Researcher: The target is an archaeal DUF5615 domain-containing protein, possibly just one domain: MKFLLDANLPYSSADIFKNFNHKTEHSRKIGLGKVTDKEIIKYAIKNNQILVTKDLGFGDIRKYPIKEHKGIIILRVPFYYVAKQINEVLFNFLESIKKRKIEIENSLTIIEINKFRIRK

The starting nanobody, numbered sequentially rather than by an antibody scheme, is: QVQLQESGGGLEQPGGSLRLSCATSGVTGRIVTIGWYRQAPGKQRELVATFDDEGFTDYADFVEGRFTISRDNAKNTVYLQMNGLRPEDTAVYYCHAVVEGRRTGEYYHYWGQGTQVTVSS

This is the structural model for those sequences.
């Protein structure tokens, strides 16, 4: 799968996705660190990428209809989590979907510390 | 409340055997995946063996046929039989489960507290 990490995620989070054999870009490394929410999701759609973000605003399905994107993952963790804790949550999520082959493309996924929910 | 309780760890000699147990309780949803991970000091937690909801098993390459995962549904317990132990198997072994909740698309992960396995050199 292909992922685009929003600017609010650690650079090191890209390595977590790459270790699961996913093609991954970080928005700050490709010059998209200061773009609008509409610009970042438009780029992800054009490049067949699942957007990964901590911005809860992307969860508004009236604003971002599920049929119009390739997937959005929202990470809902405490604001004080640092890269290590964020990456552990991401590792646990990616491991869980790999084993069951849970489909996250063309969906809205909300990841919490011990729980995730997929809406299609 | 879901609980995963590991037991059966300990100190063993190279070539020896241990049997780990993971007792599950409080599960109200369907267990999608259950299995074993390990973490040695200074290393990332890594898969050892899993059992899925269709009865298939998956093993990490380093297991090399030495470990066997099994399940006793009547006792709500998953086992890891560890044979041919090596010093590099020294780690804390964790039980891990993925449970599908009552709503489709809702998933929970649970980790046990871990059990120490030490293989002397």
């Amino acid at each position: 799968m292909k992922f685009l990490l929003d600017a609010n995620l650690p650079y090191s989070s890209a390595d977590i996705f790459k270790n699961f054999n996913h093609k991954t870009e970080h928005s700050r490394k490709i010059g998209l660190g200061k773009v609008t929410d509409k610009e970042i999701i438009k780029y992800a759609i054009k490049n067949n990428q699942i957007l990964v973000t901590k911005d809860l605003g992307f969860g508004d399905i009236r604003k971002y209809p599920i049929k119009e994107h390739k997937g959005i993952i929202i990470l809902r963790v405490p604001f004080y989590y640092v890269a290590k804790q964020i990456n552990e949550v991401l590792f646990n999520f990616l491991e869980s979907i790999k084993k069951r082959k849970i489909e996250i493309e063309n969906s809205l996924t909300i990841i919490e510390i011990n729980k995730f929910r997929i809406r299609k | 409340q879901v609980q995963l309780q590991e037991s059966g760890g300990g100190l063993e000699q190279p070539g020896g055997s241990l049997r780990l147990s993971c007792a599950t309780s409080g599960v109200t949803g369907r267990i999608v995946t259950i299995g074993w991970y390990r973490q040695a000091p200074g290393k990332q937690r890594e898969l050892v063996a899993t059992f899925d909801d269709e009865g298939f098993t998956d093993y990490a390459d380093f297991v090399e046929g030495r470990f066997t995962i099994s399940r006793d549904n009547a006792k709500n317990t998953v086992y890891l039989q560890m044979n041919g132990l090596r010093p590099e198997d020294t780690a804390v072994y964790y039980c891990h489960a993925v449970v599908e909740g009552r709503r489709t698309g809702e998933y929970y992960h649970y980790w046990g507290q871990g059990t120490q396995v030490t293989v002397s050199s």

Where do they meet?

Modeller: The nanobody's CDR3 pairs backbone to backbone with target Asn114, Phe116 and Ile118, along a strand that also carries Lys115 and Arg117. Its other loops and framework cover a target helix bearing Asn92, Glu95, Ser96, Lys99 and Arg100. All structures and outcomes here are computed predictions, with no binding measured.

Researcher: What does the nanobody change His109Met do?

Modeller: It is far superior by the score and becomes the reference, the design that further changes build on and are compared with. Histidine hydrogen-bonds to target Ser96. Methionine packs there instead, adds target Lys115 and keeps the other contacts. A flexible, nonpolar side chain probably fits better between helix and strand.

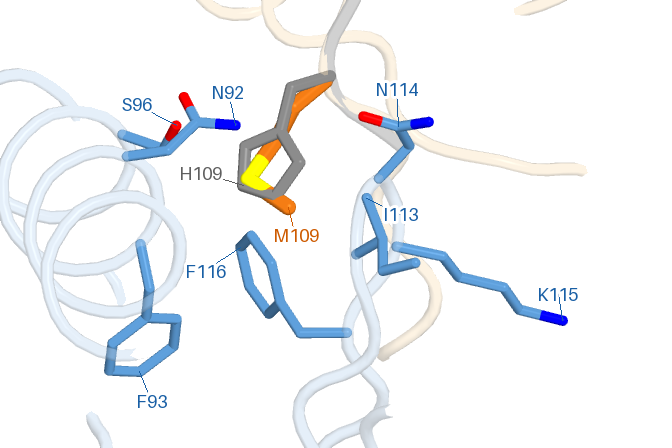
His109Met, with the old side chain gray, the new one orange, and target residues including Ser96 and Phe116 blue. Here and below, any dashes link polar atoms that lie close in one sampled model; the discussion ignores those that don't recur across predictions.

Researcher: And Gly29Leu with Val98Leu?

Modeller: The pair is superior by the score, so both carry forward. Position 29 has no lasting target contact either way. Leu98 keeps valine's contact with target Ser96 and extends to Phe116. That longer hydrophobic reach is the likelier cause, though this step doesn't isolate it.

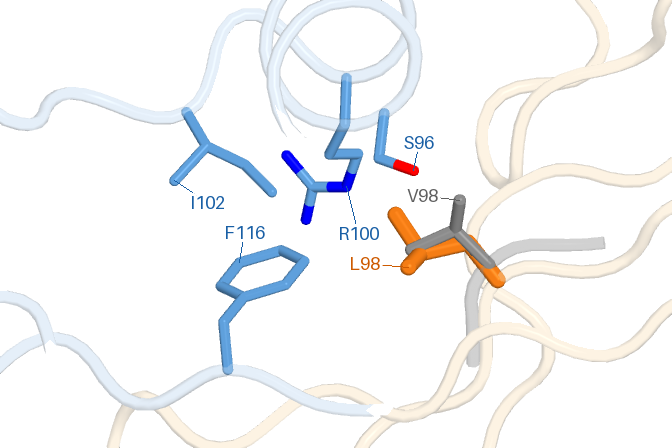
Val98Leu near target Ser96, Arg100, Ile102 and Phe116.

Researcher: What about Arg103Glu and Tyr108Asp?

Modeller: By the score, that is inferior, and the reference stays. Arg103 lies against target Arg117 and near Lys115, so acids might seem suitable. Yet Glu103 finds no stable partner, and Asp108 only grazes the target lysine that tyrosine rests on. Lost packing may outweigh any relief from charge repulsion.

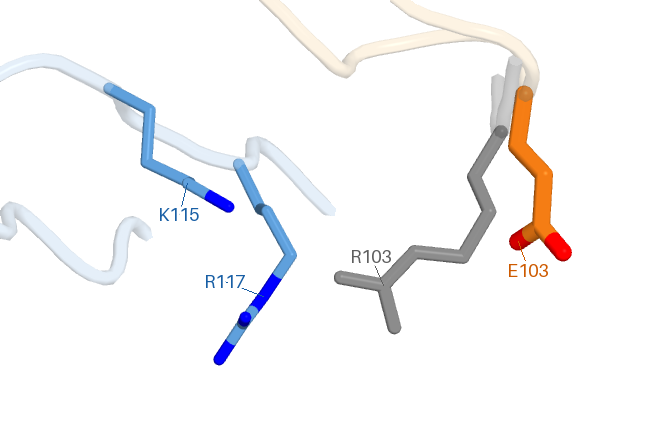
Arg103Glu with target Lys115 and Arg117.

Researcher: How do Val32Leu, Thr33Asp, Val99Ile and Thr104Pro fare together?

Modeller: They are superior by the score, and all enter the reference. Leu32 adds a backbone hydrogen bond to its packing on target Arg100, and Asp33 settles against target Lys99, which threonine only brushes. Ile99 stays off the interface. Pro104 retains the backbone bond to target Arg117 and may stiffen the loop. Elsewhere, nanobody Gln44 and Thr50 gain hydrogen bonds to target Asn19 and Lys99, respectively. No single change can take the credit.

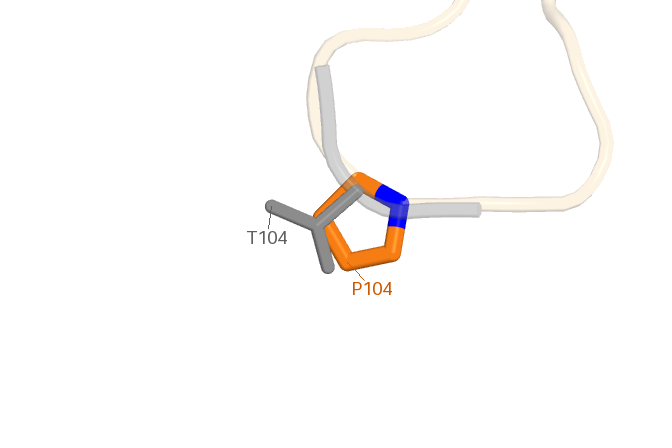
Thr104Pro, with no target residue near enough to draw.

Researcher: What happens with His96Ser and Tyr107Asp?

Modeller: The result is far inferior by the score and is dropped. In the reference, His96 hydrogen-bonds to target Asn92, while Tyr107 covers target Ile102 and Phe116. The variant cannot be placed reliably, so its contacts are unknown. Putting a charge on that hydrophobic patch could be costly, as could losing the histidine's bond.

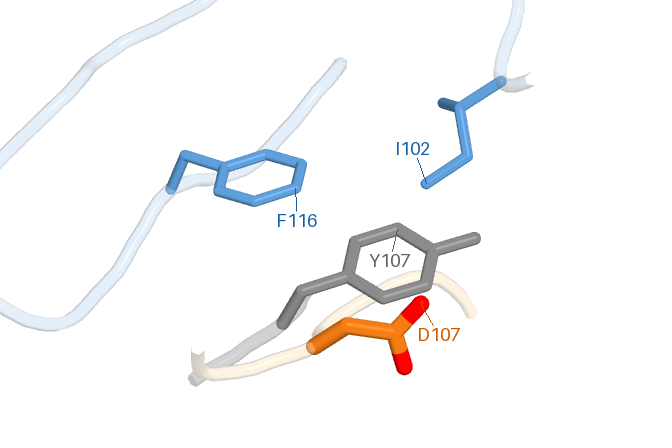
Tyr107Asp laid onto the earlier design's pose, beside target Ile102 and Phe116.

Researcher: And Tyr107Gln alone?

Modeller: It is inferior by the score, so tyrosine stays. Glutamine preserves the backbone pairing and packing with target Phe116 but loses Ile102. A polar amide seems a poorer match for these nonpolar side chains.

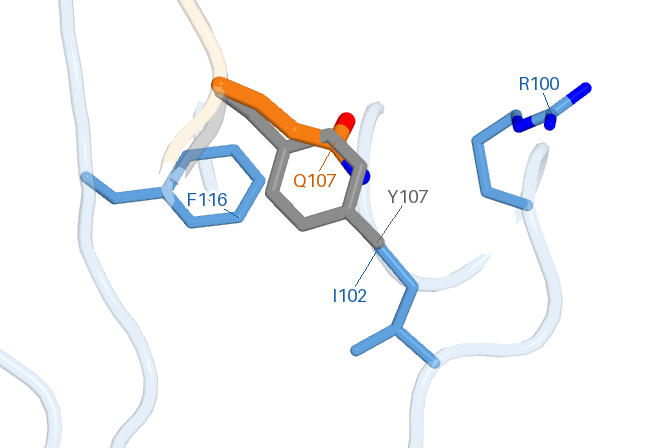
Tyr107Gln with target Arg100, Ile102 and Phe116.

Researcher: Suppose the step is Pro104Glu, Gly105Val, Glu106Phe and Met109Ser.

Modeller: That design is far inferior to the reference by the score. Ser109 keeps its backbone bond but sheds methionine's packing against target Asn92, Phe93, Asn114 and Phe116. Glu104 loses the bond to target Arg117, while Val105 and Phe106 keep their predecessors' partners. The space left by methionine is a plausible cause, though not an isolated one.

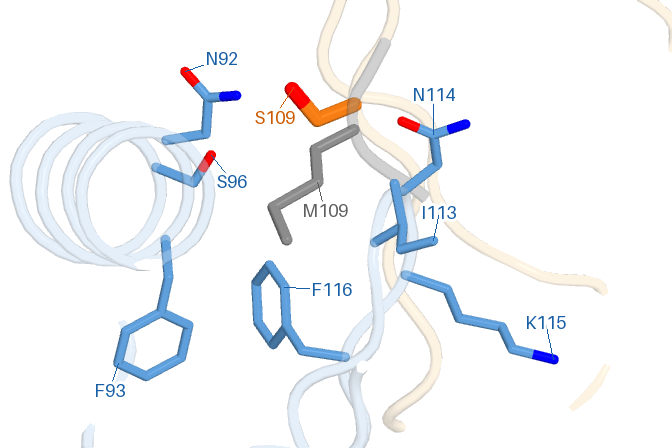
Met109Ser among target residues including Asn92, Phe93, Asn114 and Phe116.

Researcher: What of Thr50Glu, Leu98Ser, Tyr107Trp and Met109His?

Modeller: By the score they are far inferior, and none is kept. Glu50 forms a salt bridge with target Lys99, and Trp107 extends to target Ile118. However, Ser98 gives up leucine's packing on target Ser96, Arg100 and Phe116, and His109 misses target Phe93. The gains apparently cannot repay weaker central packing, consistent with the earlier preference for methionine.

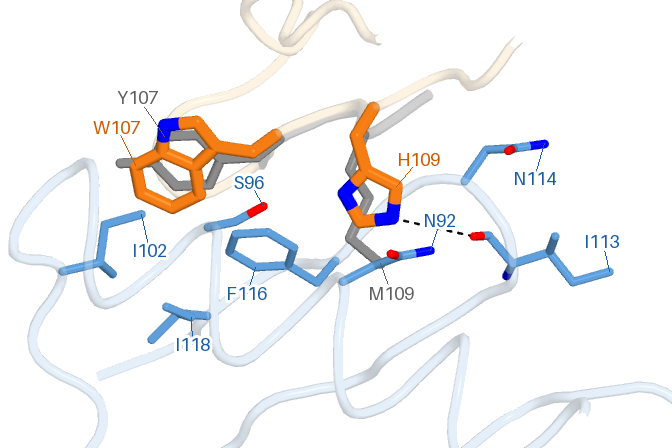
Met109His and Tyr107Trp near target Asn92, Ile102, Phe116 and Ile118.

Researcher: How about Asp58Ile, Gly105Arg, Tyr108Met and Tyr110Thr?

Modeller: This set is inferior by the score, leaving the reference in place. Arg105 adds packing against target Ile118 and Lys120, but Ile58 forfeits the salt bridge to target Lys99. The tyrosines rest on target Lys115 and Asn114, and their replacements make little or no contact. Those losses together may explain it.

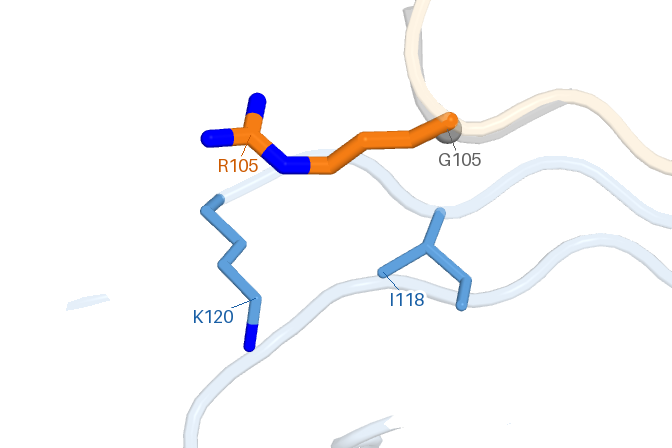
Gly105Arg beside target Ile118 and Lys120.

Researcher: And Gly105Leu with Tyr107Val?

Modeller: The score is about level, and the reference stands. Val107 holds target Phe116 but not Ile102, while Leu105 gains packing on target Ile118 and Lys120. Both keep their backbone bonds. The gain may offset the loss, or nonpolar valine may simply suit this patch better than glutamine.

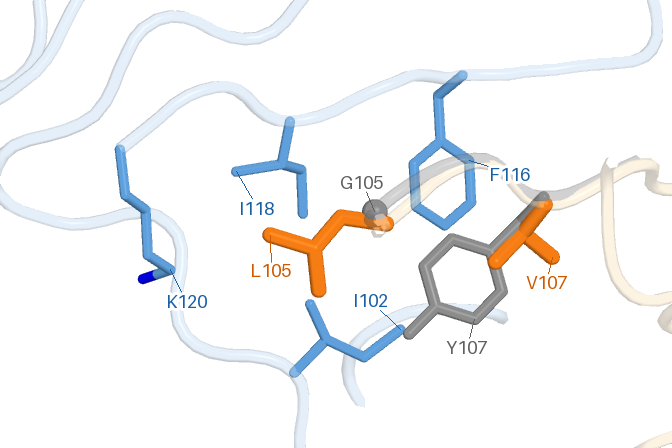
Tyr107Val and Gly105Leu with target Ile102, Phe116, Ile118 and Lys120.

Researcher: What do Asp33Glu and Glu106Asp give?

Modeller: A design far inferior by the score, so neither stays. Glu33 gains a salt bridge to target Lys99, and Asp106 gains one to target Arg117. The shorter Asp106 leaves target Lys115, however, and nanobody Gln44 and His96 lose their hydrogen bonds. Side-chain length may matter even with charge conserved, though the contacts don't fully explain so large a drop.

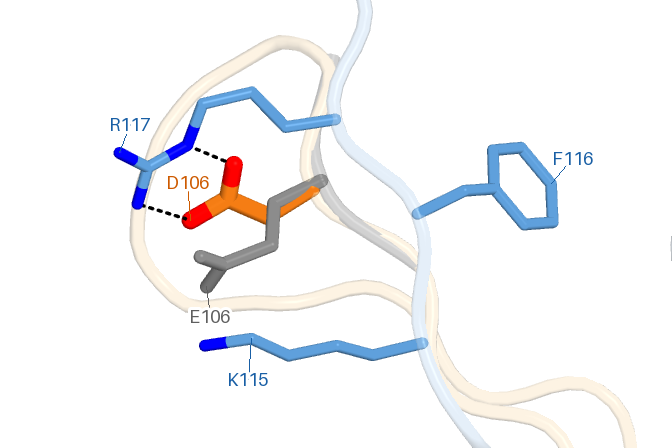
Glu106Asp next to target Lys115, Phe116 and Arg117.

Researcher: Consider Asp53Ser, Glu106Trp, Tyr107Trp and Met109Val.

Modeller: Against the reference, they are far inferior by the score. Ser53 trades a salt bridge with target Arg100 for a hydrogen bond, and Val109 packs only against target Phe116. The tryptophans keep the old partners, with Trp107 adding target Ile118. Valine is probably too short to span strand and helix, though the other changes may contribute.

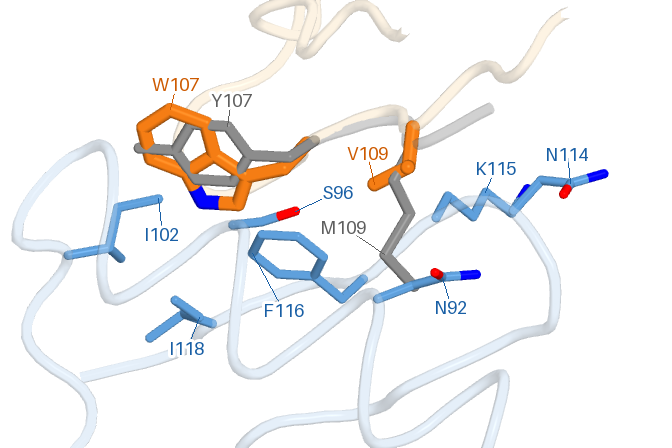
Met109Val and Tyr107Trp near target Asn92, Ile102, Phe116 and Ile118.

Researcher: What follows from Leu32Phe and Glu106Ile?

Modeller: This pair also proves far inferior by the score and is set aside. Local contacts don't show why: Phe32 adds target Ile102, and Ile106 still lies against target Lys115 and Arg117. Removing an acid between those basic residues may hurt, and nanobody His96 again loses its bond to target Asn92.

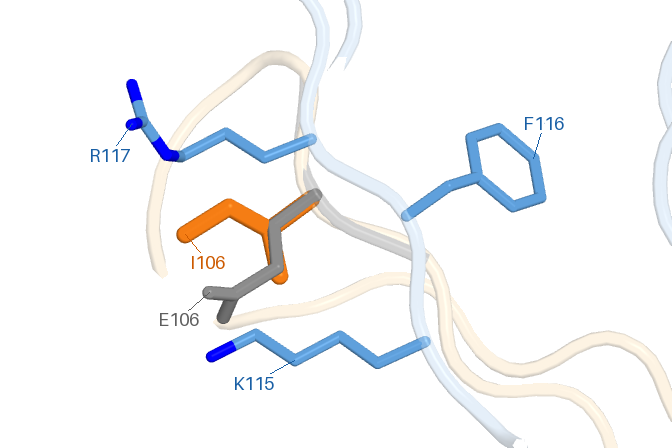
Glu106Ile with target Lys115, Phe116 and Arg117.

Researcher: And Gly105Pro by itself?

Modeller: Proline is far inferior by the score, so glycine remains. The backbone bond to target Ile118 survives and gains some packing, but nanobody Leu98 slips off target Phe116, and nanobody Arg103 stops packing on target Arg117. Since leucine is tolerated here in a paired change, proline's restricted backbone is a likelier problem than its bulk.

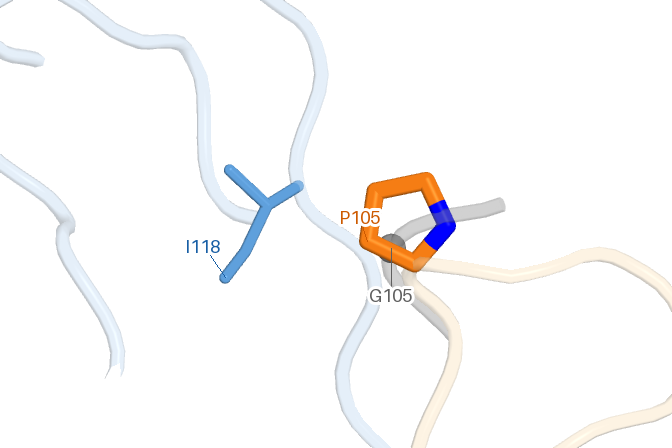
Gly105Pro beside target Ile118.

Researcher: How do Pro104Trp, Gly105Val, Glu106His and Met109His compare?

Modeller: They come out far inferior by the score and are discarded. No trustworthy arrangement emerges, so the fate of the reference's contacts along the target strand is unknown. Undoing the favorable methionine probably contributes.

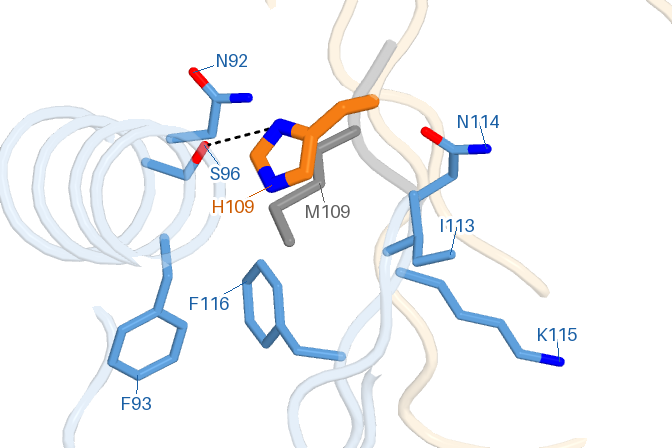
Met109His with target residues including Asn92, Phe93, Ser96 and Phe116.

Researcher: What does Arg103Trp do?

Modeller: It leaves the score essentially unchanged and is not adopted. Tryptophan removes the positive charge near target Lys115 and Arg117, but makes no lasting contact to replace arginine's packing. These effects may cancel, or the position may matter little, which would point to Tyr108Asp in the earlier acidic pair.

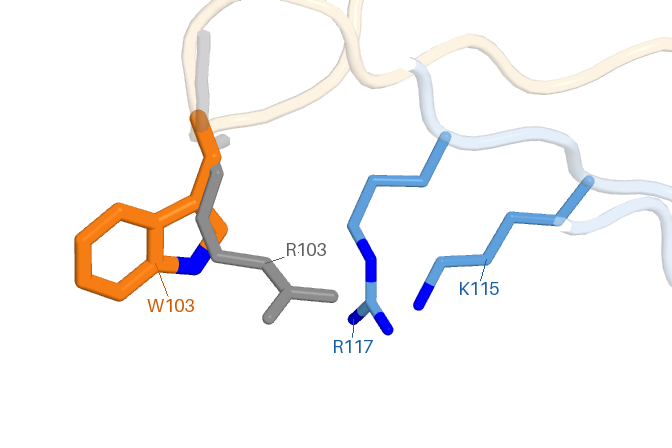
Arg103Trp near target Lys115 and Arg117.

Researcher: Which design is best overall?

Modeller: The one carrying Gly29Leu, Val32Leu, Thr33Asp, Val98Leu, Val99Ile, Thr104Pro and His109Met. It is far superior to the start by the score, with a confidently predicted interface: QVQLQESGGGLEQPGGSLRLSCATSGVTLRILDIGWYRQAPGKQRELVATFDDEGFTDYADFVEGRFTISRDNAKNTVYLQMNGLRPEDTAVYYCHALIEGRRPGEYYMYWGQGTQVTVSS

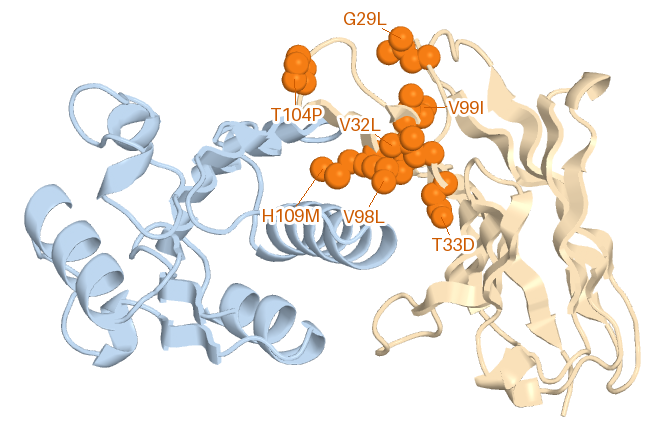
The final complex, target pale blue and nanobody pale orange, with side chains that differ from the start as orange spheres.

Researcher: So what does this target want from a binder?

Modeller: The predictions favor hydrophobic packing around target Phe116, held by backbone pairing from binder positions 105, 107 and 109. Long, flexible Met109 has the clearest support. Leucine appears to suit position 98, and tyrosine 107, where valine may also serve. Around this center, the favored design places Asp53 and Asp58 by target Arg100 and Lys99, Glu106 between target Lys115 and Arg117, His96 at target Asn92, and Tyr108 and Tyr110 along the target strand's edge. Evidence for those surrounding positions comes only from combined changes.

The predictions argue against proline at binder position 105, glutamine or probably an acid at 107, and short or polar residues at 98 and 109. They also caution against trading central packing for extra salt bridges or bulk, since added contacts often accompany an inferior design.